Client: The target is a DC1 domain-containing protein from Brassicaceae, possibly just one domain: MRDEVRSIPSQTSPPVDVECLNTHEHQLHLVPRLIDFTCNACGTQGNRNPYFCLPCNFMIHRECIDLPRVININRHDHLISYTPRLGHGEWKCRVFRKKVEGFYGAYSCSKCATFAVHARCATRTGVWDMVEREGTPEEEEIVP

The starting design is a minibinder: SIVMEIVKLADEFMKVLDKYEKKGESPELIEEMKDLLQAINHGIMKKWGEDNKEINDVMDEIVDVLDGPPGVPLDFEKARKLLEKLKKVVKENQ

Co-folded model of the target and the binder:
Amino acid sequence: MRDEVRSIPSQTSPPVDVECLNTHEHQLHLVPRLIDFTCNACGTQGNRNPYFCLPCNFMIHRECIDLPRVININRHDHLISYTPRLGHGEWKCRVFRKKVEGFYGAYSCSKCATFAVHARCATRTGVWDMVEREGTPEEEEIVP
Amino acid sequence: SIVMEIVKLADEFMKVLDKYEKKGESPELIEEMKDLLQAINHGIMKKWGEDNKEINDVMDEIVDVLDGPPGVPLDFEKARKLLEKLKKVVKENQ
Repeated sequence: MRDEVRSIPSQTSPPVDVECLNTHEHQLHLVPRLIDFTCNACGTQGNRNPYFCLPCNFMIHRECIDLPRVININRHDHLISYTPRLGHGEWKCRVFRKKVEGFYGAYSCSKCATFAVHARCATRTGVWDMVEREGTPEEEEIVP
Repeated sequence: SIVMEIVKLADEFMKVLDKYEKKGESPELIEEMKDLLQAINHGIMKKWGEDNKEINDVMDEIVDVLDGPPGVPLDFEKARKLLEKLKKVVKENQ
């Protein structure tokens, strides 16, 4: 059945080494194991195949490698942008109503200092239109 | 109306809870529950925002029951009661 010596590289295998767009500055390496972890990029749990940066002890979901930088969601009137570390504060996710931990990445708003959404909540179908915006910050809403 | 839509979503949620209770957890049911929760929350935020304490307290309780501590099983009866309460309070606050 297999008719050639040049096998297709591991079929549909996830990449072993990756560069993140916005979530981490170092290369990450796939750990192909069942491992329970808290994702540093989004703050939610994972249970397998994290991407790991040993020097930083930084571990993320595969899905978080390419989290978009600037998006529009149907819960907010301004563009929101990904930050790898939300920082000090008390935030409640506008989408899911649970606390957003400042230690992990999230989406925030440059015009609304207390606005935050979990990265995985902001990028859900039905919330995000699946279009990454260019990220130029020039769209100030005109006050009516 | 936004109130009618929230009521429909809450009824749909109760049907999903029935399936979950009878068949057990599945990834599809979990995702459907998350979709319904975020849609209900969207309606609440669109019509009342954070200003209506009664409605927001009920919604916070619903989220707490559905996304509770690890190892604590879902309390289906409490979830149903809270969803019925949600339907009542949104109608009363139209």

How does it sit?

Consultant: Its second and third helices lie against arginine- and lysine-rich target loops. On helix 2, Glu31 and Asp35 form salt bridges with target Arg124, Leu37 rests on target Phe96, and Gln38, Asn41 and His42 supply hydrogen bonds. On helix 3, Asp60 pairs with target Lys92 and Arg97, and Asp64 with target Lys98. Every structure and binding verdict here is predicted, not measured. Each mutant is built on and compared with the baseline, the best design so far.

Client: Rate K34E as positive, negative or null for affinity.

Consultant: Strongly negative, most likely. Binder Lys34 lies against target Arg124, a like charge, so glutamate looks attractive. Yet the mutant has no reliable docking, which those contacts don't explain.

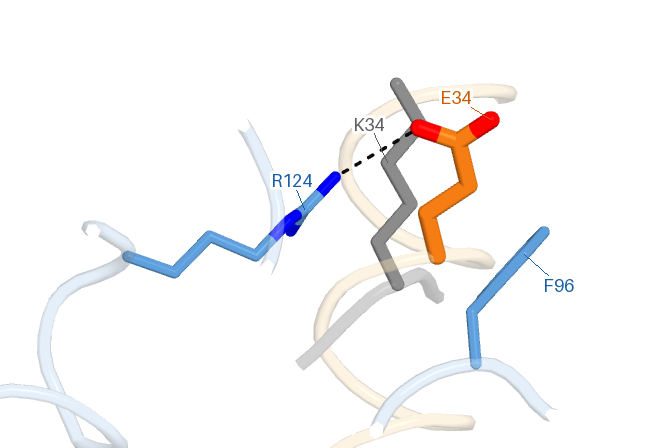
K34E near target Phe96 and Arg124, with the old side chain gray, the new one orange and target residues blue. Dashes in these pictures mark polar contacts in a single prediction; only those that persist from model to model count as bonds in the text.

Client: What verdict would you give E31S with K34P?

Consultant: Unfavourable; predicted binding drops sharply. No dependable complex emerges. Serine cannot keep the salt bridge to target Arg124, and proline may disrupt helix 2; either could be responsible.

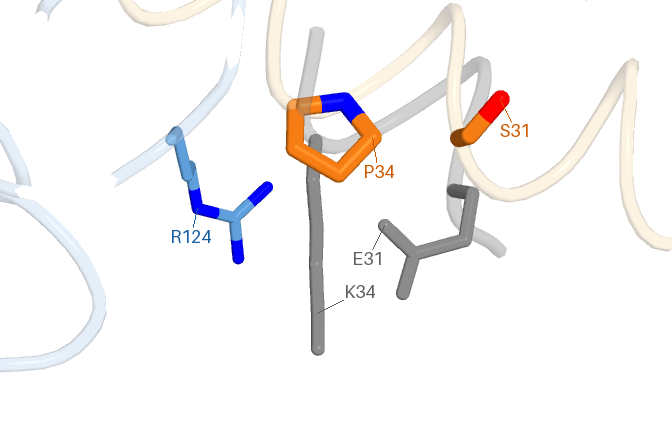
E31S and K34P near target Arg124.

Client: Is complex formation favoured or disfavoured by V63D with D64Y?

Consultant: Heavily disfavoured in the prediction, with no settled placement. Binder Val63 lies along target Arg97 and Lys98, and Asp64 pairs with that lysine. Shifting the acid plausibly sacrifices both the nonpolar contact and the bridge.

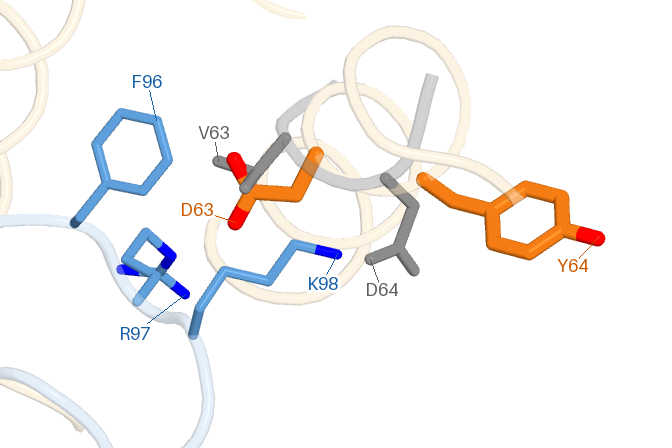
V63D and D64Y overlaid on the earlier pose, near target Phe96, Arg97 and Lys98.

Client: With E31Q, does the binder become less sticky?

Consultant: Yes, far less sticky, as modelled, and its position becomes uncertain. Glutamine keeps glutamate's shape but is neutral, suggesting that the charge facing target Arg124 matters.

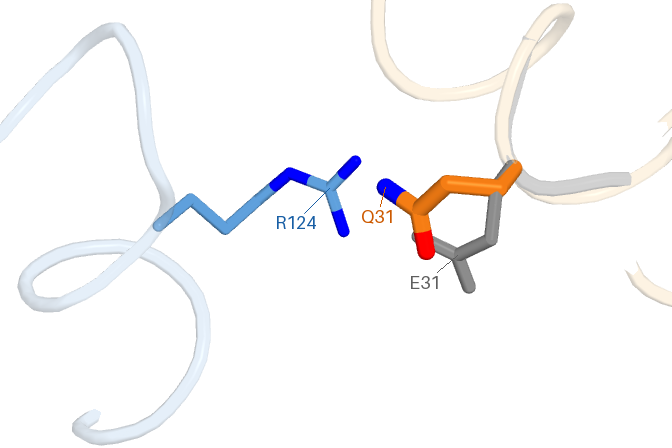
E31Q overlaid on the earlier pose, near target Arg124.

Client: How do you rate E31A?

Consultant: Negative, most likely, though less severely. Alanine also removes the bridge to target Arg124 and leaves the docking unresolved. Why it costs less than glutamine is unclear.

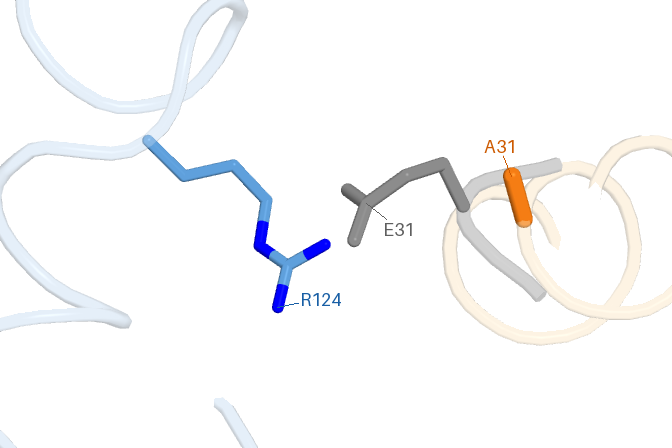
E31A near target Arg124.

Client: Your verdict on M45Y?

Consultant: Favourable; predicted binding goes up. Methionine only grazes target Arg94 and Arg97, whereas tyrosine lies against target Arg75 and Arg94 and hydrogen-bonds to the Arg75 backbone. Binder Glu50 also gains a salt bridge to target Arg94. These gains apparently outweigh losses elsewhere, including binder Asp64's bridge. Tyr45 joins the baseline.

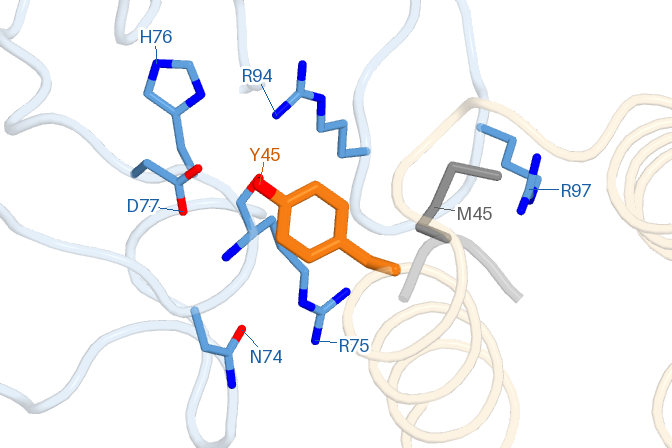
M45Y near target Arg75, Arg94 and Arg97.

Client: Does K34E with N56D favour the complex?

Consultant: It is predicted to disfavour it. Binder residue 34 now touches target Phe96, whether lysine or glutamate, and Asp56 turns a hydrogen bond with target Arg97 into a salt bridge. The contacts don't explain the decline, though K34E has already fared badly alone.

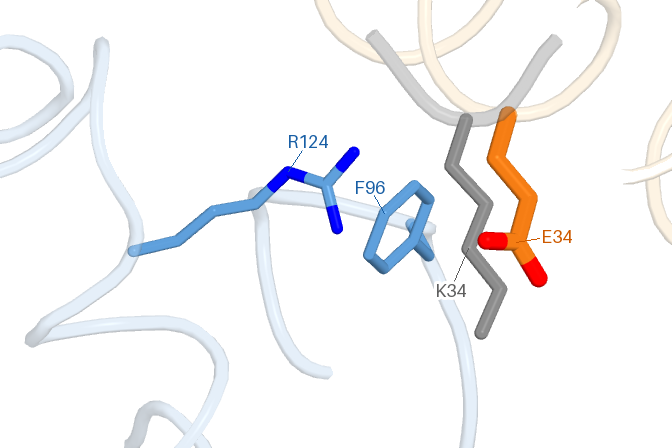
K34E near target Phe96 and Arg124.

Client: Does K34I make the binder less sticky?

Consultant: Yes, less sticky in the model. Isoleucine meets target Arg124 instead of Phe96, and binder Gln38 also loses that ring, while binder Asp64 replaces Asp67 in bridging target Lys98. Poorer coverage of the ring may be the cost.

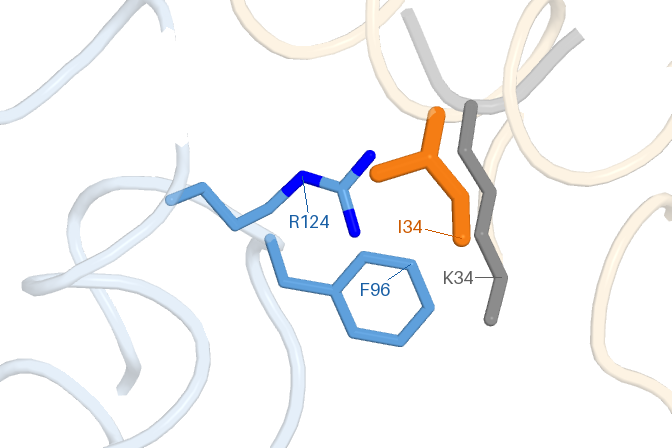
K34I near target Phe96 and Arg124.

Client: Rate Y45K with M59L.

Consultant: Very negative, most likely. Lysine keeps the hydrogen bond to target Arg75's backbone but brings positive charge beside target Arg94. Leucine still touches target Arg97, though binder Asn41, Asn56 and Val63 lose interactions with it. Repulsion is plausible, but neither replacement is isolated.

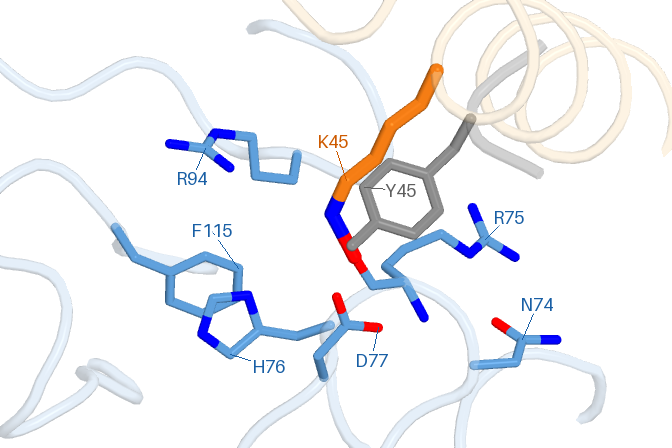
Y45K near target Arg75 and Arg94.

Client: What is the verdict on K34E with H42E?

Consultant: Unfavourable; computed binding falls steeply, and no convincing arrangement remains. Binder His42 nestles against target Asn74 and Arg75 and bonds to the Asn74 backbone, which glutamate may not reproduce. K34E could also account for the fall.

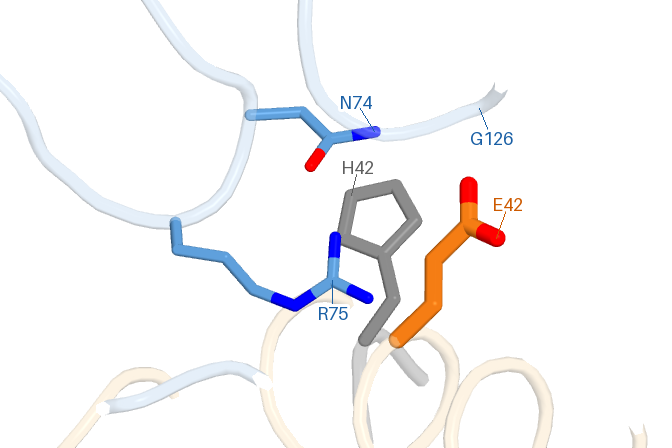
H42E near target Asn74 and Arg75.

Client: Is the complex favoured by Y45R with E50A?

Consultant: Strongly disfavoured, the prediction says, with no trustworthy docking. The mutant replaces the ring beside target Arg75 and Arg94 with a positive charge and removes the acid pairing with Arg94. Both changes seem ill-suited to this basic patch.

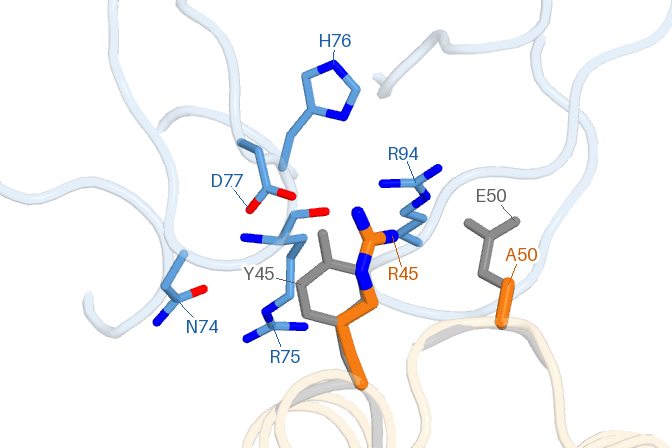
Y45R and E50A overlaid on the earlier pose, near target Arg75 and Arg94.

Client: Is the binder less sticky with E50R and M59Y?

Consultant: Yes, much less, by prediction, and it finds no definite seat. Arginine would confront target Arg94 with its own charge, while tyrosine may crowd target Arg97 where methionine fits.

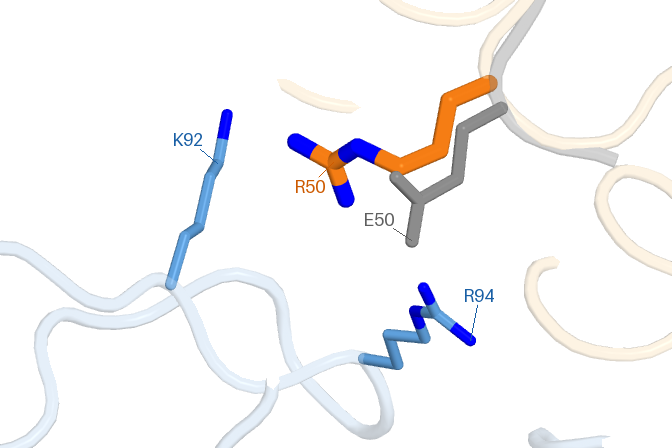
E50R overlaid on the earlier pose, near target Lys92 and Arg94.

Client: How would you rate L37H with Y45S?

Consultant: Markedly negative, most likely. Histidine still meets target Phe96, but binder Lys34 and Gln38 lose it. Serine hardly reaches target Arg75, giving up tyrosine's hydrogen bond and broad contact. Both patches appear less well covered.

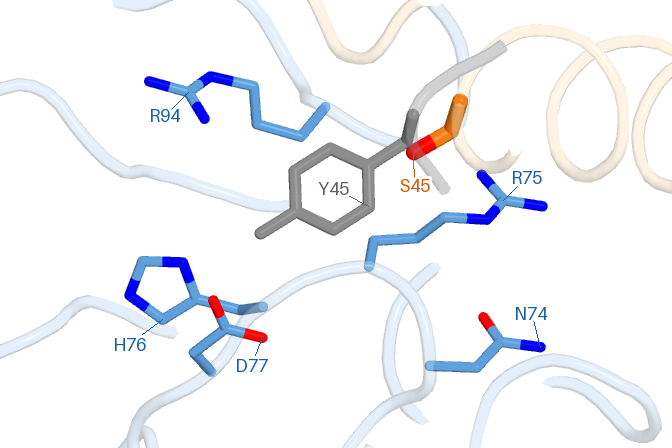
Y45S near target Arg75 and Arg94.

Client: And your verdict on L37M with N56A?

Consultant: Favourable; modelled binding rises. Methionine keeps leucine's contact with target Phe96, while Ala56 and binder Asn41 give up hydrogen bonds to target Arg97. The contacts don't explain the gain, although alanine generally suits helices better than asparagine. Both replacements enter the baseline.

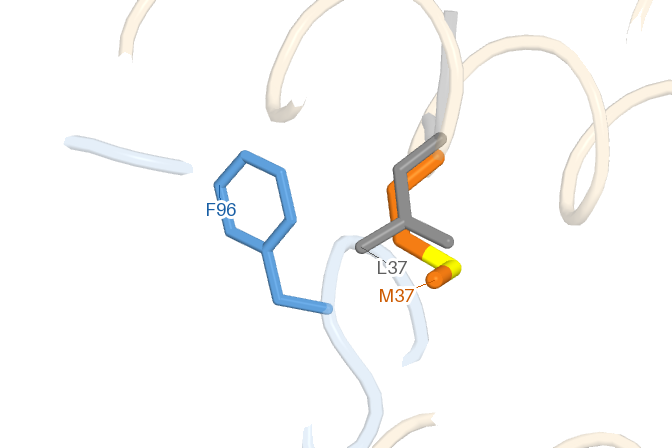
L37M beside target Phe96.

Client: Is binding favoured or disfavoured by Y45E with A79L?

Consultant: Disfavoured, as computed. Glutamate bridges to target Arg94 but loses tyrosine's contact with target Arg75, and binder Glu50 fits less closely against Arg94. Position 79, on helix 4, makes no lasting target contact either way. Charge seems a poor substitute for the ring, though leucine could act indirectly.

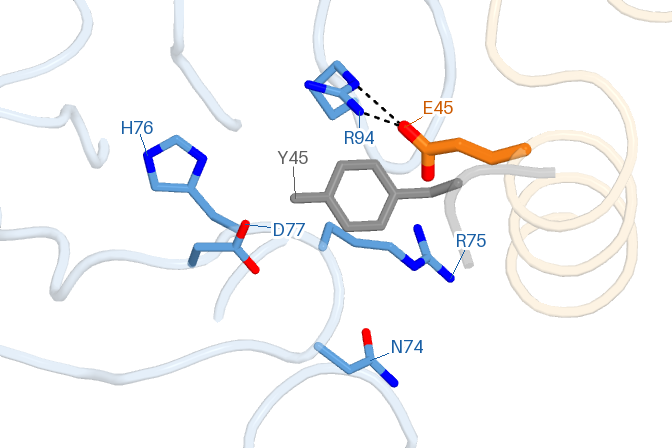
Y45E near target Arg75 and Arg94.

Client: With K34M and M37W, does the binder become less sticky?

Consultant: No, it is predicted to become stickier. Met34 stays against target Phe96 and takes a positive charge away from target Arg124. Trp37 meets Phe96 too and adds a hydrogen bond to its backbone. Binder Val63 joins this cluster, while Gln38 moves to target Val127. Better enclosure of the ring may explain the gain, but the credit can't be divided. Both go into the baseline.

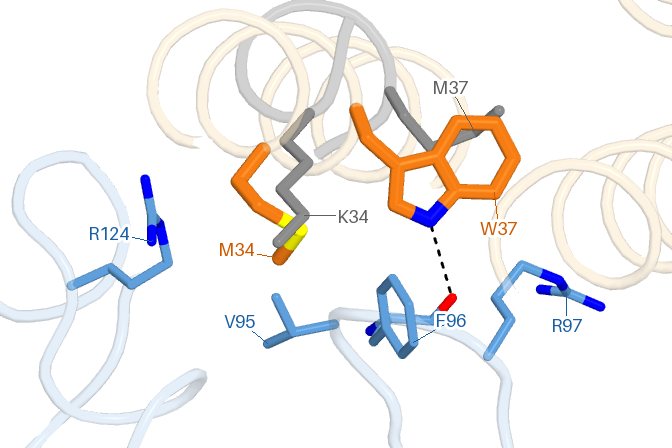
K34M and M37W near target Phe96 and Arg124.

Client: Rate E31F for affinity.

Consultant: Strongly negative, most likely. The bridge to target Arg124 disappears, phenylalanine finds no steady partner, and binder Val63 slips off target Phe96. Again, this position seems to need its charge.

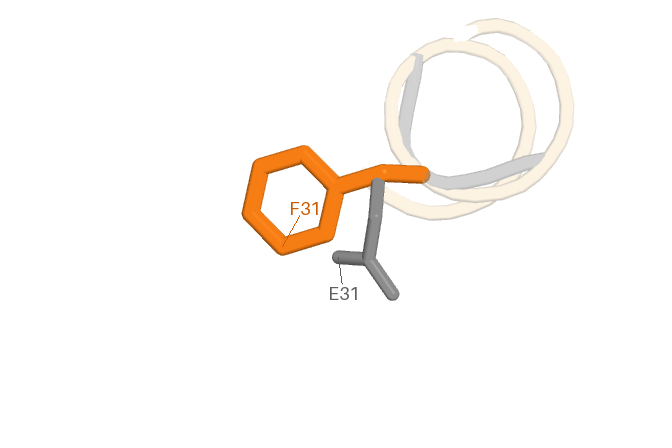
E31F with the old binder overlaid on the new pose, and no target residue near enough to draw.

Client: What verdict does Y45V with E50K get?

Consultant: Unfavourable; expected binding plunges, leaving no credible pose. Valine is probably too short to replace tyrosine against target Arg75, and lysine reverses the charge facing target Arg94.

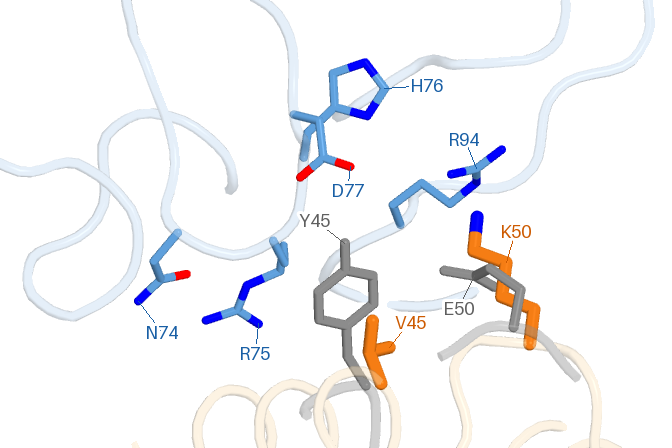
Y45V and E50K overlaid on the earlier pose, near target Arg75 and Arg94.

Client: Do E50D and A56E together favour the complex?

Consultant: They disfavour it in the model. Asp50 keeps the bridge to target Arg94 but loses glutamate's snug contact, perhaps through shorter reach. Glu56 bridges to target Arg97, replacing a backbone hydrogen bond. An extra salt bridge evidently guarantees nothing.

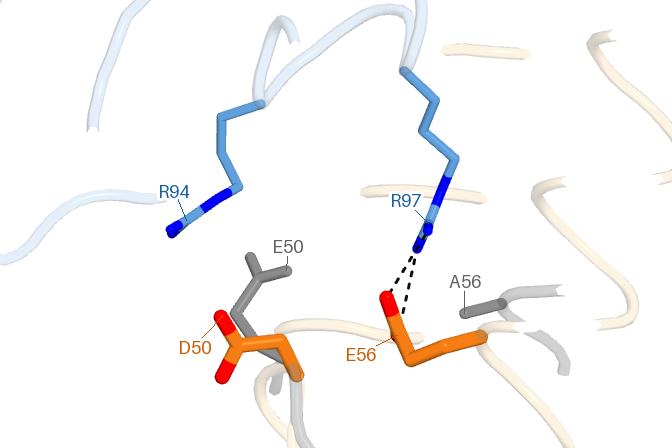
E50D and A56E near target Arg94 and Arg97.

Client: Which design is best overall?

Consultant: The one carrying K34M, L37W, M45Y and N56A relative to the start. It has a confidently modelled interface and is predicted to bind far better.

Its sequence is: SIVMEIVKLADEFMKVLDKYEKKGESPELIEEMMDLWQAINHGIYKKWGEDNKEIADVMDEIVDVLDGPPGVPLDFEKARKLLEKLKKVVKENQ

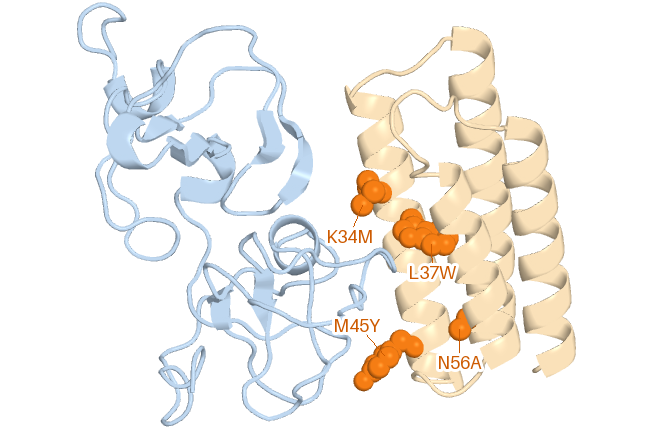
The final complex, with the target pale blue, the binder pale orange and side chains changed from the start as orange spheres.

Client: So what does this target want from a binder?

Consultant: The predictions favour well-placed acids around a nonpolar centre. Binder Glu31, facing target Arg124, has the clearest support, followed by Glu50 facing target Arg94. Binder Asp35, Asp60 and Asp64 also form bridges, and Gln38, Asn41 and His42 bond to the target backbone, though none is tested alone.

They favour Met34 and Trp37 together around target Phe96, Tyr45 against target Arg75, and Met59 and Val63 along target Arg97, with a small Ala56 nearby.

They argue against neutralising position 31, putting glutamate or isoleucine at 34, shrinking Tyr45, or placing positive charge at 45 or 50, although the evidence against those changes at 45 and 50 comes from paired replacements. Nor do they favour adding acids indiscriminately: however basic the site, every mutant with a new acid at 34, 42, 45, 56 or 63 is predicted to bind worse.